# Editing an Antibody Fv Against a Small Bacterial Nuclease Subunit: A Worked Example

The target is the small subunit of bacterial exodeoxyribonuclease 7, an enzyme that degrades single-stranded DNA. The binder is an antibody Fv with a heavy chain (HC) and a light chain (LC). Every structure and every outcome here is computed, not measured: changes in binding are read from how a structure prediction model rates each variant's interface.

Target sequence: MAKPAKSPKSFENAIAQLEDIVAAMESRDLPLEDALNHYQQGIGLLRYCQDTLNRAEARLETLEADAASPRPDDTPSASDLS

Starting design, HC then LC: VH: EVQLQQSGPELVKPGASVKMSCKASGYNFTASFIHWVKQKPGQGLEWIGYIKIRYGSTKYNEKFKGKATLTSDKSSSTAYMELSSLTSEDSAVYYCARQRPIDYWGQGTLVTVSA VL: DIVMTQSPATLSVTPGDRVSLSCRASQSDDINVHWYRQKSHESPRLLIKYDDTLESGIPSRFSGSGSGSDFTLSINSVEPEDVGVYYCQNSNRDTSTFGSGTKLEIK

Co-folded model of the target and the binder:
């Protein structure tokens, strides 16, 4: 049974690992099996990053909904005595 | 075969500068991070910094800012480190190494600072 | 900066023993730990990357574990060729720090 993939420690940590994986794959010195292992690790990290960004987007939508809601306010009367 | 071939040993006087080289072969040098690591005789490893070859960007251990300068030349597949204002504390073997985590190390350049 | 504390400083063992080398980071978040072995008069060699991933070409008797600030390199049956100094390394996006090393000796 394959070992479960370990969750990245943070979004920034996952991005750093992706940079390392990309550099390793671009080196053009990996045997096929090692390259496939790097690709598999990269896909897991990308999934984590997508999930994290989806959660961040949901929070922004909540903040936008709050900002778009009319505030209960007692706008000063339209009568203006300039 | 991946190789990192470092320049030969240096005997230098206090106050001088030294520039050493690390020539890469057997892989796509432009895609690499090149680290430099200090090891004083009988002591542990100390990270100096790295250079990302593609963009020439660097990061330094704060301890070595102003002491070490990292550069590279893509056309010769060579990374360089210059150490300035040498003192006896700079006497060490200096390794170049590639990638993060480091998967290949050069053979080291011995620097001896002697009056 | 993160300080990496390794213990013990020296470990003397008999071939066939199971051993564990400890590495503790001064901070517990957002670090990756890699392990290297340096044999006498040689350059270091990568053994374990990202806490627990065995590097290609390294014997399966080596393994890594840990999380947070506490990390361990294990050798499940020490061989005479395993003599050397073992370093852990913290690595993150912008910084890197090596531990002080654990010397492994054969009795």
């Amino acid at each position: 049974m394959a070992k479960p993939a370990k969750s990245p420690k943070s979004f920034e940590n996952a991005i750093a690992q992706l940079e390392d994986i990309v550099a390793a794959m671009e080196s053009r010195d990996l045997p096929l099996e090692d390259a496939l292992n790097h690709y598999q690790q990269g896909i897991g990290l990308l999934r984590y990053c997508q999930d994290t960004l989806n959660r961040a987007e949901a929070r922004l939508e909540t903040l936008e909904a709050d900002a778009a809601s009319p505030r209960p306010d007692d706008t000063p009367s339209a009568s203006d005595l300039s | 075969e991946v190789q990192l071939q470092q320049s030969g040993p240096e005997l230098v006087k206090p106050g001088a500068s030294v520039k050493m080289s690390c020539k890469a072969s057997g892989y796509n040098f432009t895609a690499s991070f090149i680290h430099w690591v200090k090891q004083k005789p009988g002591q542990g490893l100390e990270w100096i910094g790295y250079i990302k070859i593609r963009y020439g960007s660097t990061k330094y251990n704060e301890k070595f800012k102003g002491k070490a300068t990292l550069t590279s030349d893509k056309s010769s597949s060579t990374a360089y480190m210059e150490l300035s204002s040498l003192t006896s504390e700079d006497s060490a073997v200096y390794y170049c190494a590639r990638q993060r985590p480091i998967d290949y190390w050069g053979q080291g350049t011995l620097v001896t600072v002697s009056a | 900066d993160i300080v990496m504390t390794q213990s013990p400083a020296t470990l003397s063992v008999t071939p066939g023993d199971r051993v564990s080398l400890s590495c503790r980071a001064s901070q517990s978040d957002d670090i990756n730990v890699h392990w290297y072995r340096q044999k006498s008069h040689e350059s270091p060699r990568l053994l374990i990357k990202y806490d627990d991933t065995l590097e290609s070409g390294i014997p399966s008797r080596f393994s890594g574990s840990g999380s947070g600030s506490d990390f361990t390199l294990s050798i499940n049956s020490v061989e005479p060729e395993d003599v050397g100094v073992y370093y852990c390394q913290n690595s993150n996006r912008d910084t890197s720090t090596f531990g002080s090393g654990t010397k492994l000796e054969i009795k």

Residues are numbered sequentially along each chain as shown, not by an antibody scheme. In the starting design, the heavy chain brings mostly basic side chains to an acidic stretch of target helix. HC K52 and R100 form salt bridges with the target's E19, R100 also with D20, R54 with E26 and R98 with D29. Between them, HC Q99 rests on the target's A23 and hydrogen-bonds to its backbone. The light chain does the reverse, setting acidic LC D51 and D52 against K3 and K6 in the target's basic N-terminal tail. Each mutant below is compared with the running best; its edits are carried forward only if it ranks higher.

1. The first mutant carries LC N32H in CDR-L1 and LC Y50N in CDR-L2. By the model's reckoning, the LC N32H + Y50N variant is a weaker binder than the running best. N32 had hydrogen-bonded to the target's Q17, while H32 packs against K6 instead. Y50 had packed on Q17 and hydrogen-bonded to D20; the smaller N50 only grazes K6. A likely reason is that these polar contacts to the helix are not replaced, although HC R98 gains a hydrogen bond to S27. The starting design stands.

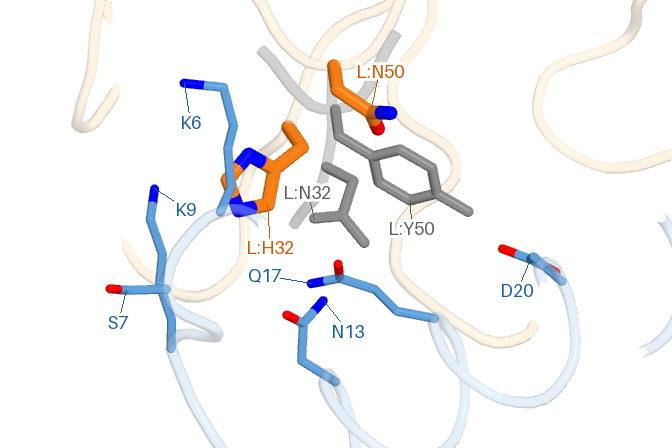
LC N32H and Y50N near the target's K6, Q17 and D20, with old side chains in gray, new ones in orange and target residues in blue. The close-ups each come from a single predicted structure, whose polar contacts are dashed; the discussion ignores those that don't recur across predictions.

2. Next come HC Q99E in CDR-H3 and LC D51S in CDR-L2. Note on HC Q99E + LC D51S: binding is predicted to go down, and by a wide margin. Q99 had sat on the target's A23 and bonded to its backbone, and LC D51 had paired with K6. The model settles on no reliable placement for the mutant, so its new contacts cannot be read. Serine cannot replace aspartate's charge opposite a lysine, which may contribute, but the two edits are not separated. Neither is kept.

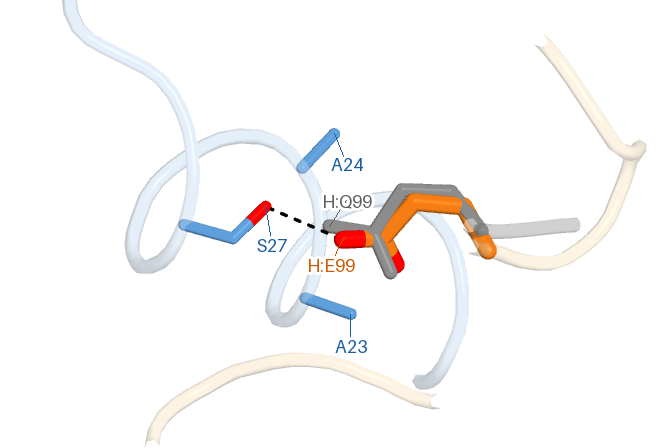
HC Q99E beside the target's A23, A24 and S27.

3. This mutant combines HC A31G in CDR-H1 with HC Q99N in CDR-H3. Predicted affinity for the target after HC A31G + Q99N: improved. G31 gives up alanine's packing on the target's E26 and makes only faint contacts. N99, one carbon shorter than glutamine but still an amide, stays on A23 and hydrogen-bonds to S27. The whole pose shifts: HC D103 now packs on R28 and forms a salt bridge with it, while HC V2 and Y27 leave D29. The new opposite-charge pair may help, but the credit cannot be divided. Both edits are carried forward.

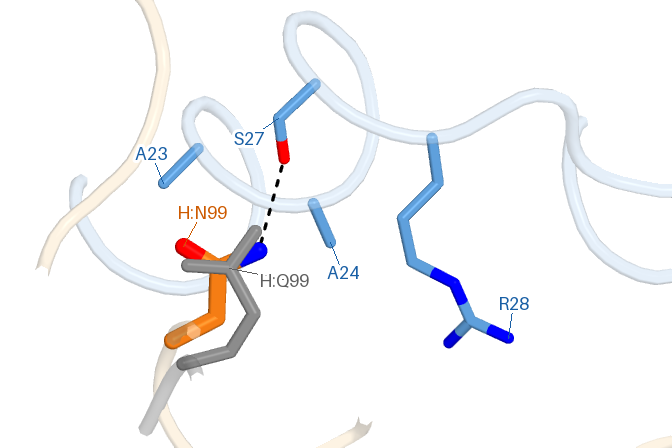
HC Q99N near the target's A23, S27 and R28.

4. The edits are HC Y27Q in CDR-H1 and HC N99V in CDR-H3. By the model's reckoning, the HC Y27Q + N99V variant is a far weaker binder than the running best. Y27 had packed on the target's S27, and N99 had packed on A23 and hydrogen-bonded to S27. No trustworthy pose emerges for the mutant. Valine's side chain cannot hydrogen-bond to S27, a plausible part of the loss, though Y27Q may matter as much. The running best keeps Y27 and N99.

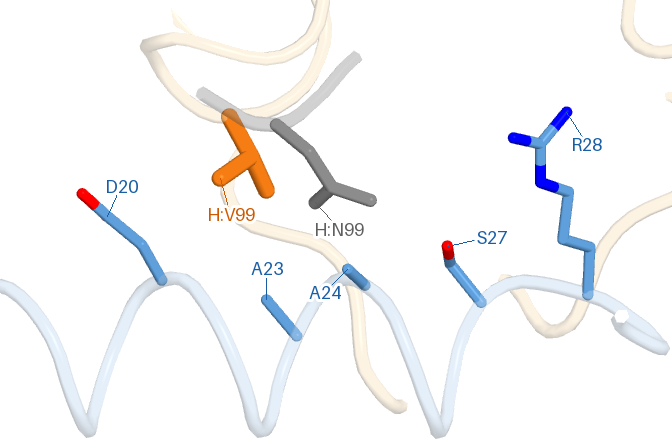
HC N99V among the target's A23, A24, S27 and R28.

5. Here HC G31A, in CDR-H1, is joined by LC D29I, in CDR-L1. Note on HC G31A + LC D29I: binding goes down sharply in the prediction. G31 had only light contact with the target's A23, E26 and S27, and LC D29 had no steady contact at all. The mutant's pose is too uncertain to interpret, and the earlier contacts do not explain so large a drop. Both edits are dropped.

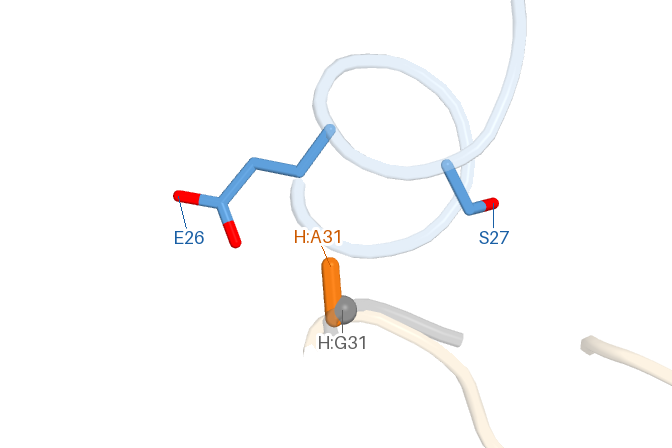
HC G31A near the target's E26 and S27.

6. The mutant pairs HC S32R in CDR-H1 with LC D51G in CDR-L2. Predicted affinity for the target after HC S32R + LC D51G: greatly reduced. S32 had lightly touched the target's A23 and S27, and LC D51 had held a salt bridge with K6. The model does not commit to a binding mode for the mutant. Glycine has no side chain to answer the lysine's charge, which may account for some of the fall; the effect of R32 cannot be told apart. The running best is unchanged.

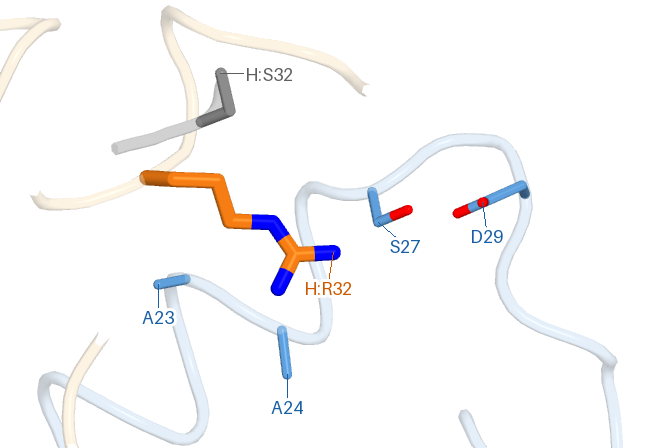
HC S32R near the target's A23, S27 and D29.

7. The edits are HC Y27V in CDR-H1 and HC R100Y in CDR-H3. By the model's reckoning, the HC Y27V + R100Y variant is a much weaker binder than the running best. Y27 had packed on the target's S27, while R100 had packed on D20 and formed a salt bridge with it. The predicted complex is not dependable enough to show what replaces them. Tyrosine lacks arginine's positive charge, so losing the pairing with D20 is a reasonable suspect, with Y27V as a possible accomplice. Neither edit survives.

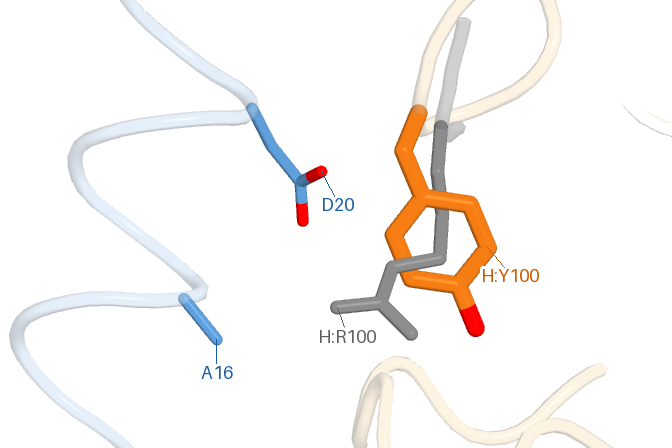
HC R100Y, laid onto the earlier design's pose, beside the target's A16 and D20.

8. This mutant has HC G31A in CDR-H1 and HC D103A in CDR-H3. Note on HC G31A + D103A: binding is predicted to go down, again by a large amount. A31 packs on the target's E26, and HC N28 and V2 gain contacts with S27 and D29. Against that, A103 has no steady contact where D103 had packed on R28 and paired with its charge, and N99 loses both A23 and S27. The lost salt bridge is a likely factor, though G31A is not cleared. G31 and D103 remain.

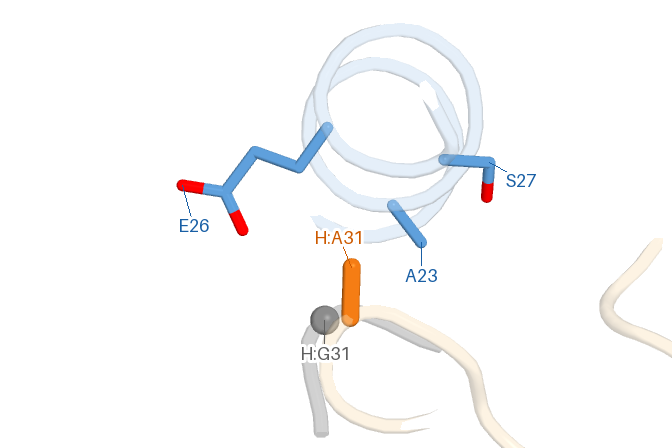
HC G31A near the target's A23, E26 and S27.

9. Two CDR-H3 edits are tried together, HC N99L and HC D103I. Predicted affinity for the target after HC N99L + D103I: greatly reduced. N99 had packed on the target's A23 and hydrogen-bonded to S27; D103 had packed on R28 and formed a salt bridge with it. The mutant's own contacts cannot be read with any confidence. Both new side chains are greasy and uncharged, so neither can restore the polar contacts, which may explain the fall. The running best stays in place.

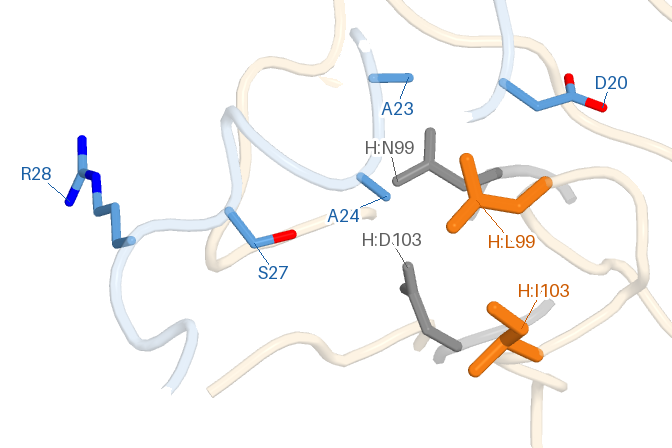
HC N99L and D103I near the target's A23, S27 and R28.

10. The edits are HC N28S in CDR-H1 and HC N99F in CDR-H3. By the model's reckoning, the HC N28S + N99F variant is a far weaker binder than the running best. N28's side chain had hydrogen-bonded to the backbone of the target's E26; S28 packs on S27 and R28 and makes a backbone-to-backbone hydrogen bond with S27. F99 packs on A23, A24 and S27 but no longer hydrogen-bonds to S27. Around it, HC R100 stops packing on D20 and D103 stops packing on R28, while R98 gains a salt bridge with D29. Phenylalanine's bulk may disturb its neighbors, but N28S could share the blame. Both are discarded.

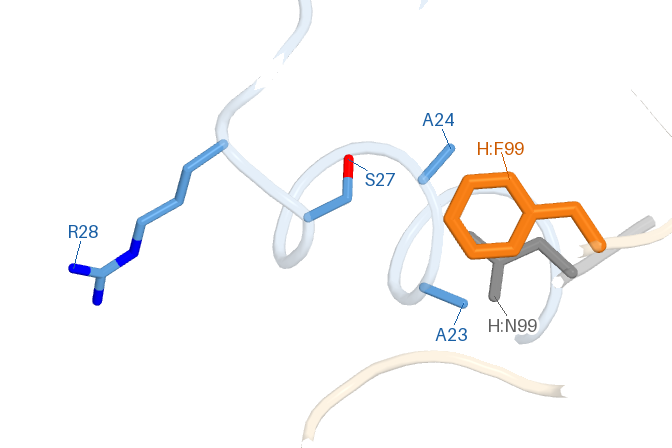
HC N99F among the target's A23, A24, S27 and R28.

11. HC S32K, in CDR-H1, comes with LC R93T, in CDR-L3. Note on HC S32K + LC R93T: binding goes down steeply, according to the model. S32 had made slight contact with the target's A23 and S27. LC R93 had formed a salt bridge with E12, packed on N13 and hydrogen-bonded to N13 through its own backbone. The mutant gives no clear picture of its interface. Threonine cannot pair with E12's charge, one probable cost, with K32 still a possible contributor. The edits are not carried forward.

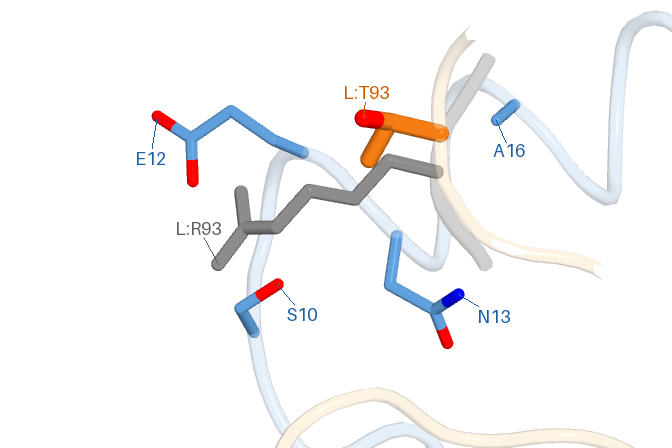
LC R93T near the target's E12, N13 and A16.

12. Both edits are in the light chain: D30Y in CDR-L1 and R93Y in CDR-L3. Predicted affinity for the target after LC D30Y + R93Y: reduced. D30 had packed on the target's P8, K9 and N13 and hydrogen-bonded to K9, S10 and N13; Y30 merely packs on S10. R93 had paired with E12 and held N13; Y93 only packs on E12. Two charged side chains become neutral aromatics, and the polar contacts lost probably outweigh the packing that remains. D30 and R93 are retained.

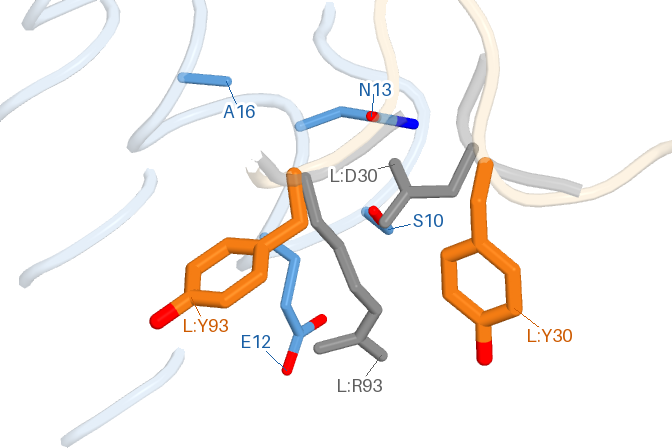
LC D30Y and R93Y near the target's S10, E12 and N13, with the old binder laid onto the new pose.

13. The same two light-chain positions now take D30N and R93W. By the model's reckoning, the LC D30N + R93W variant is a weaker binder than the running best. N30 packs on the target's S10 without D30's wider set of contacts, and W93 packs on E12 without R93's salt bridge. Farther off, LC K49 loses its salt bridge with D34, while LC E55 no longer sits near that like charge. The missing charge pairs are a plausible cause, shared across both edits. Neither is adopted.

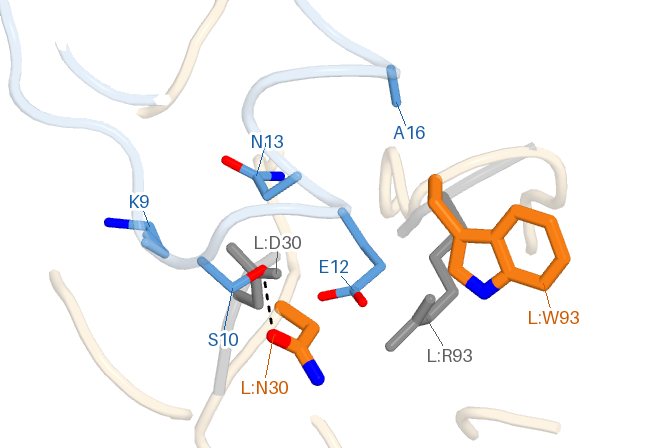
LC D30N and R93W near the target's S10, E12 and N13, with the old binder laid onto the new pose.

14. Proline enters both chains, as HC S32P in CDR-H1 and LC I31P in CDR-L1. Note on HC S32P + LC I31P: binding roughly stays put in the prediction. P32 packs on the target's S27, and LC P31 keeps the backbone hydrogen bond to K6 that I31 had made. HC R98 gains a salt bridge with D29, but Y27 leaves S27 and D103 stops packing on R28. These gains and losses may roughly cancel. With no clear advantage, the mutant does not replace the running best.

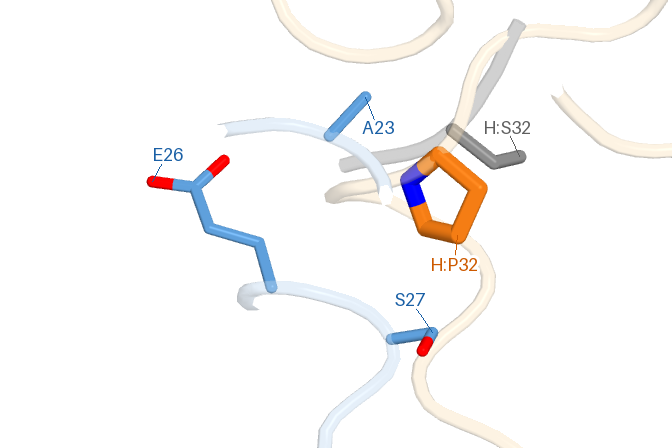
HC S32P near the target's A23, E26 and S27.

15. Two neighbors in CDR-L1 change, LC D30K and LC I31Q. Predicted affinity for the target after LC D30K + I31Q: reduced. D30's network around the target's K9, S10 and N13 shrinks to K30 packing on K9 and S10. The backbone hydrogen bond at position 31 moves from K6 to K9. Elsewhere, HC N99 no longer packs on A23, and LC K49 loses its salt bridge with D34. Placing a lysine against the target's K9 puts like charges together, a likely penalty, though I31Q is not ruled out. The running best holds.

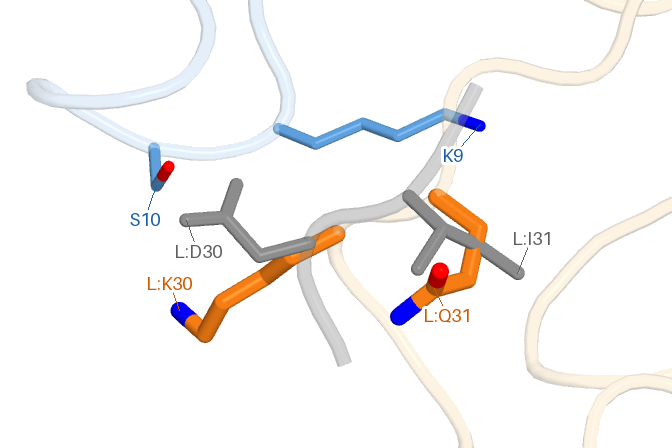
LC D30K and I31Q near the target's K9 and S10, with the old binder laid onto the new pose.

16. The edits are HC F33T in CDR-H1 and LC I31L in CDR-L1. By the model's reckoning, the HC F33T + LC I31L variant is a stronger binder than the running best. F33 had packed on the target's E19 and A23, whereas T33 only skims A23. HC K52 now packs on E19. LC L31 keeps the backbone hydrogen bond to K6, LC D29 reaches K9, and LC D30 trades contacts with K9 and N13 for packing on K6. The smaller threonine may leave room for K52 against E19, but the edits are not isolated. Both join HC A31G and Q99N in the new running best.

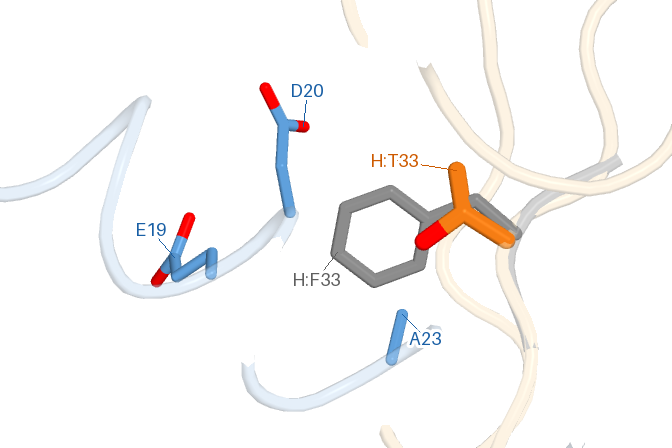
HC F33T near the target's E19, D20 and A23.

17. The mutant carries HC N28Y in CDR-H1 and HC N99S in CDR-H3. Note on HC N28Y + N99S: binding is predicted to go down, and far down. N28 had hydrogen-bonded to the backbone of the target's E26, and N99 had packed on A23 and hydrogen-bonded to S27. The model finds no convincing arrangement for the mutant. Serine is polar but shorter than asparagine, so it may fall short of the same contacts; N28Y is an equally open suspect. Both asparagines stay.

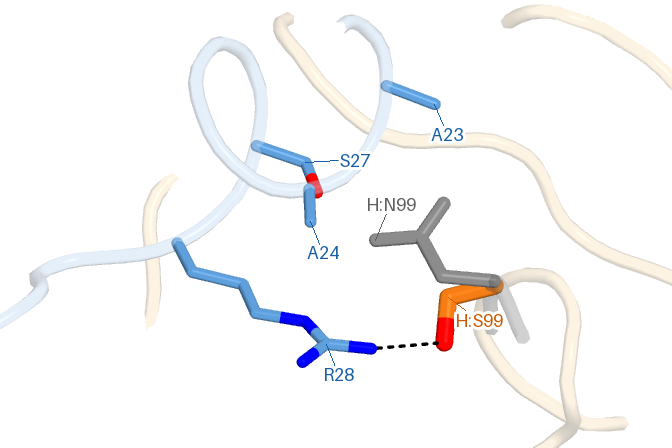
HC N99S near the target's A23, A24, S27 and R28.

18. Two CDR-H1 edits are combined, HC Y27L and HC S32Y. Predicted affinity for the target after HC Y27L + S32Y: reduced. L27 makes only marginal contact with the target's S27 and R28, where Y27 had packed on S27; Y32 now packs on S27 in its place. HC R98 gains a salt bridge with D29, but D103 loses both its packing on R28 and its salt bridge there. Losing that charge pair may outweigh the gains, and the two edits cannot be told apart. The running best is unchanged.

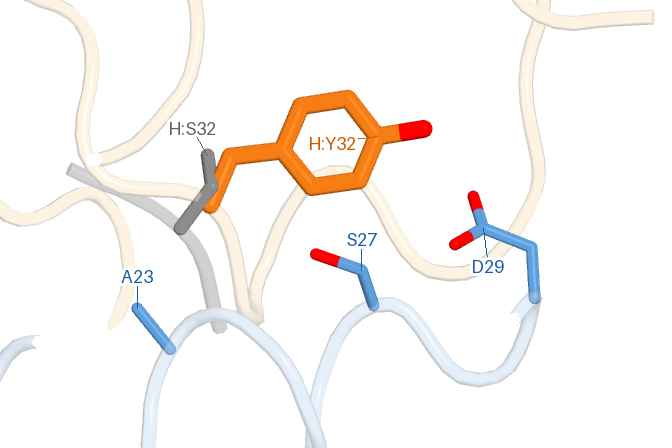
HC S32Y near the target's A23, S27 and D29.

The overall best is therefore the mutant from trial 16, which carries HC A31G, F33T and Q99N with LC I31L. It is predicted to bind far better than the starting design, though the model is only moderately confident in its interface.

Final design, HC then LC: VH: EVQLQQSGPELVKPGASVKMSCKASGYNFTGSTIHWVKQKPGQGLEWIGYIKIRYGSTKYNEKFKGKATLTSDKSSSTAYMELSSLTSEDSAVYYCARNRPIDYWGQGTLVTVSA VL: DIVMTQSPATLSVTPGDRVSLSCRASQSDDLNVHWYRQKSHESPRLLIKYDDTLESGIPSRFSGSGSGSDFTLSINSVEPEDVGVYYCQNSNRDTSTFGSGTKLEIK

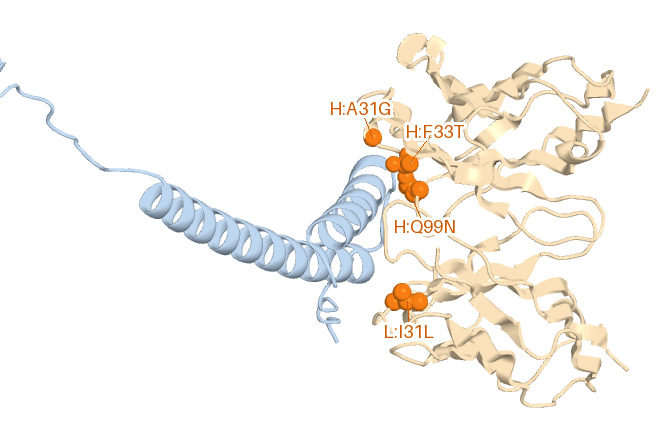
The whole final complex, with the target in pale blue, the binder in pale orange and the side chains that differ from the start as orange spheres.

What does this target want from a binder? The predictions favor matching its charges. Its acidic helix calls for basic side chains: in the final model HC K52 pairs with E19, R54 with E26 and R100 with D20. K52 and R54 are never varied, and R100Y fails only in company. The target's R28 calls for an acid, supplied by HC D103; both mutants that replace it fall far. The target's basic tail calls for acids in the light chain, where D51 and D52 pair with K6 and K3. Losing D51 accompanies a large drop both times. LC D30 and R93 also look worth keeping, since every replacement tried ranks lower.

Between the charges, fit seems to matter. HC position 99 favors a small amide: asparagine holds A23 and S27, while acidic, greasy, aromatic and shorter polar replacements all come with large losses. HC Y27 and N28 are also best left alone. Glycine at HC 31 and threonine at HC 33 belong to the best design, which suggests that small residues suit this part of CDR-H1. At HC 32, arginine and lysine are best avoided, whereas proline is tolerated. LC 31 works through its backbone, so leucine, isoleucine and proline all serve.

Every mutant here carries two edits, so these lessons are patterns in predictions, not proven effects of single residues.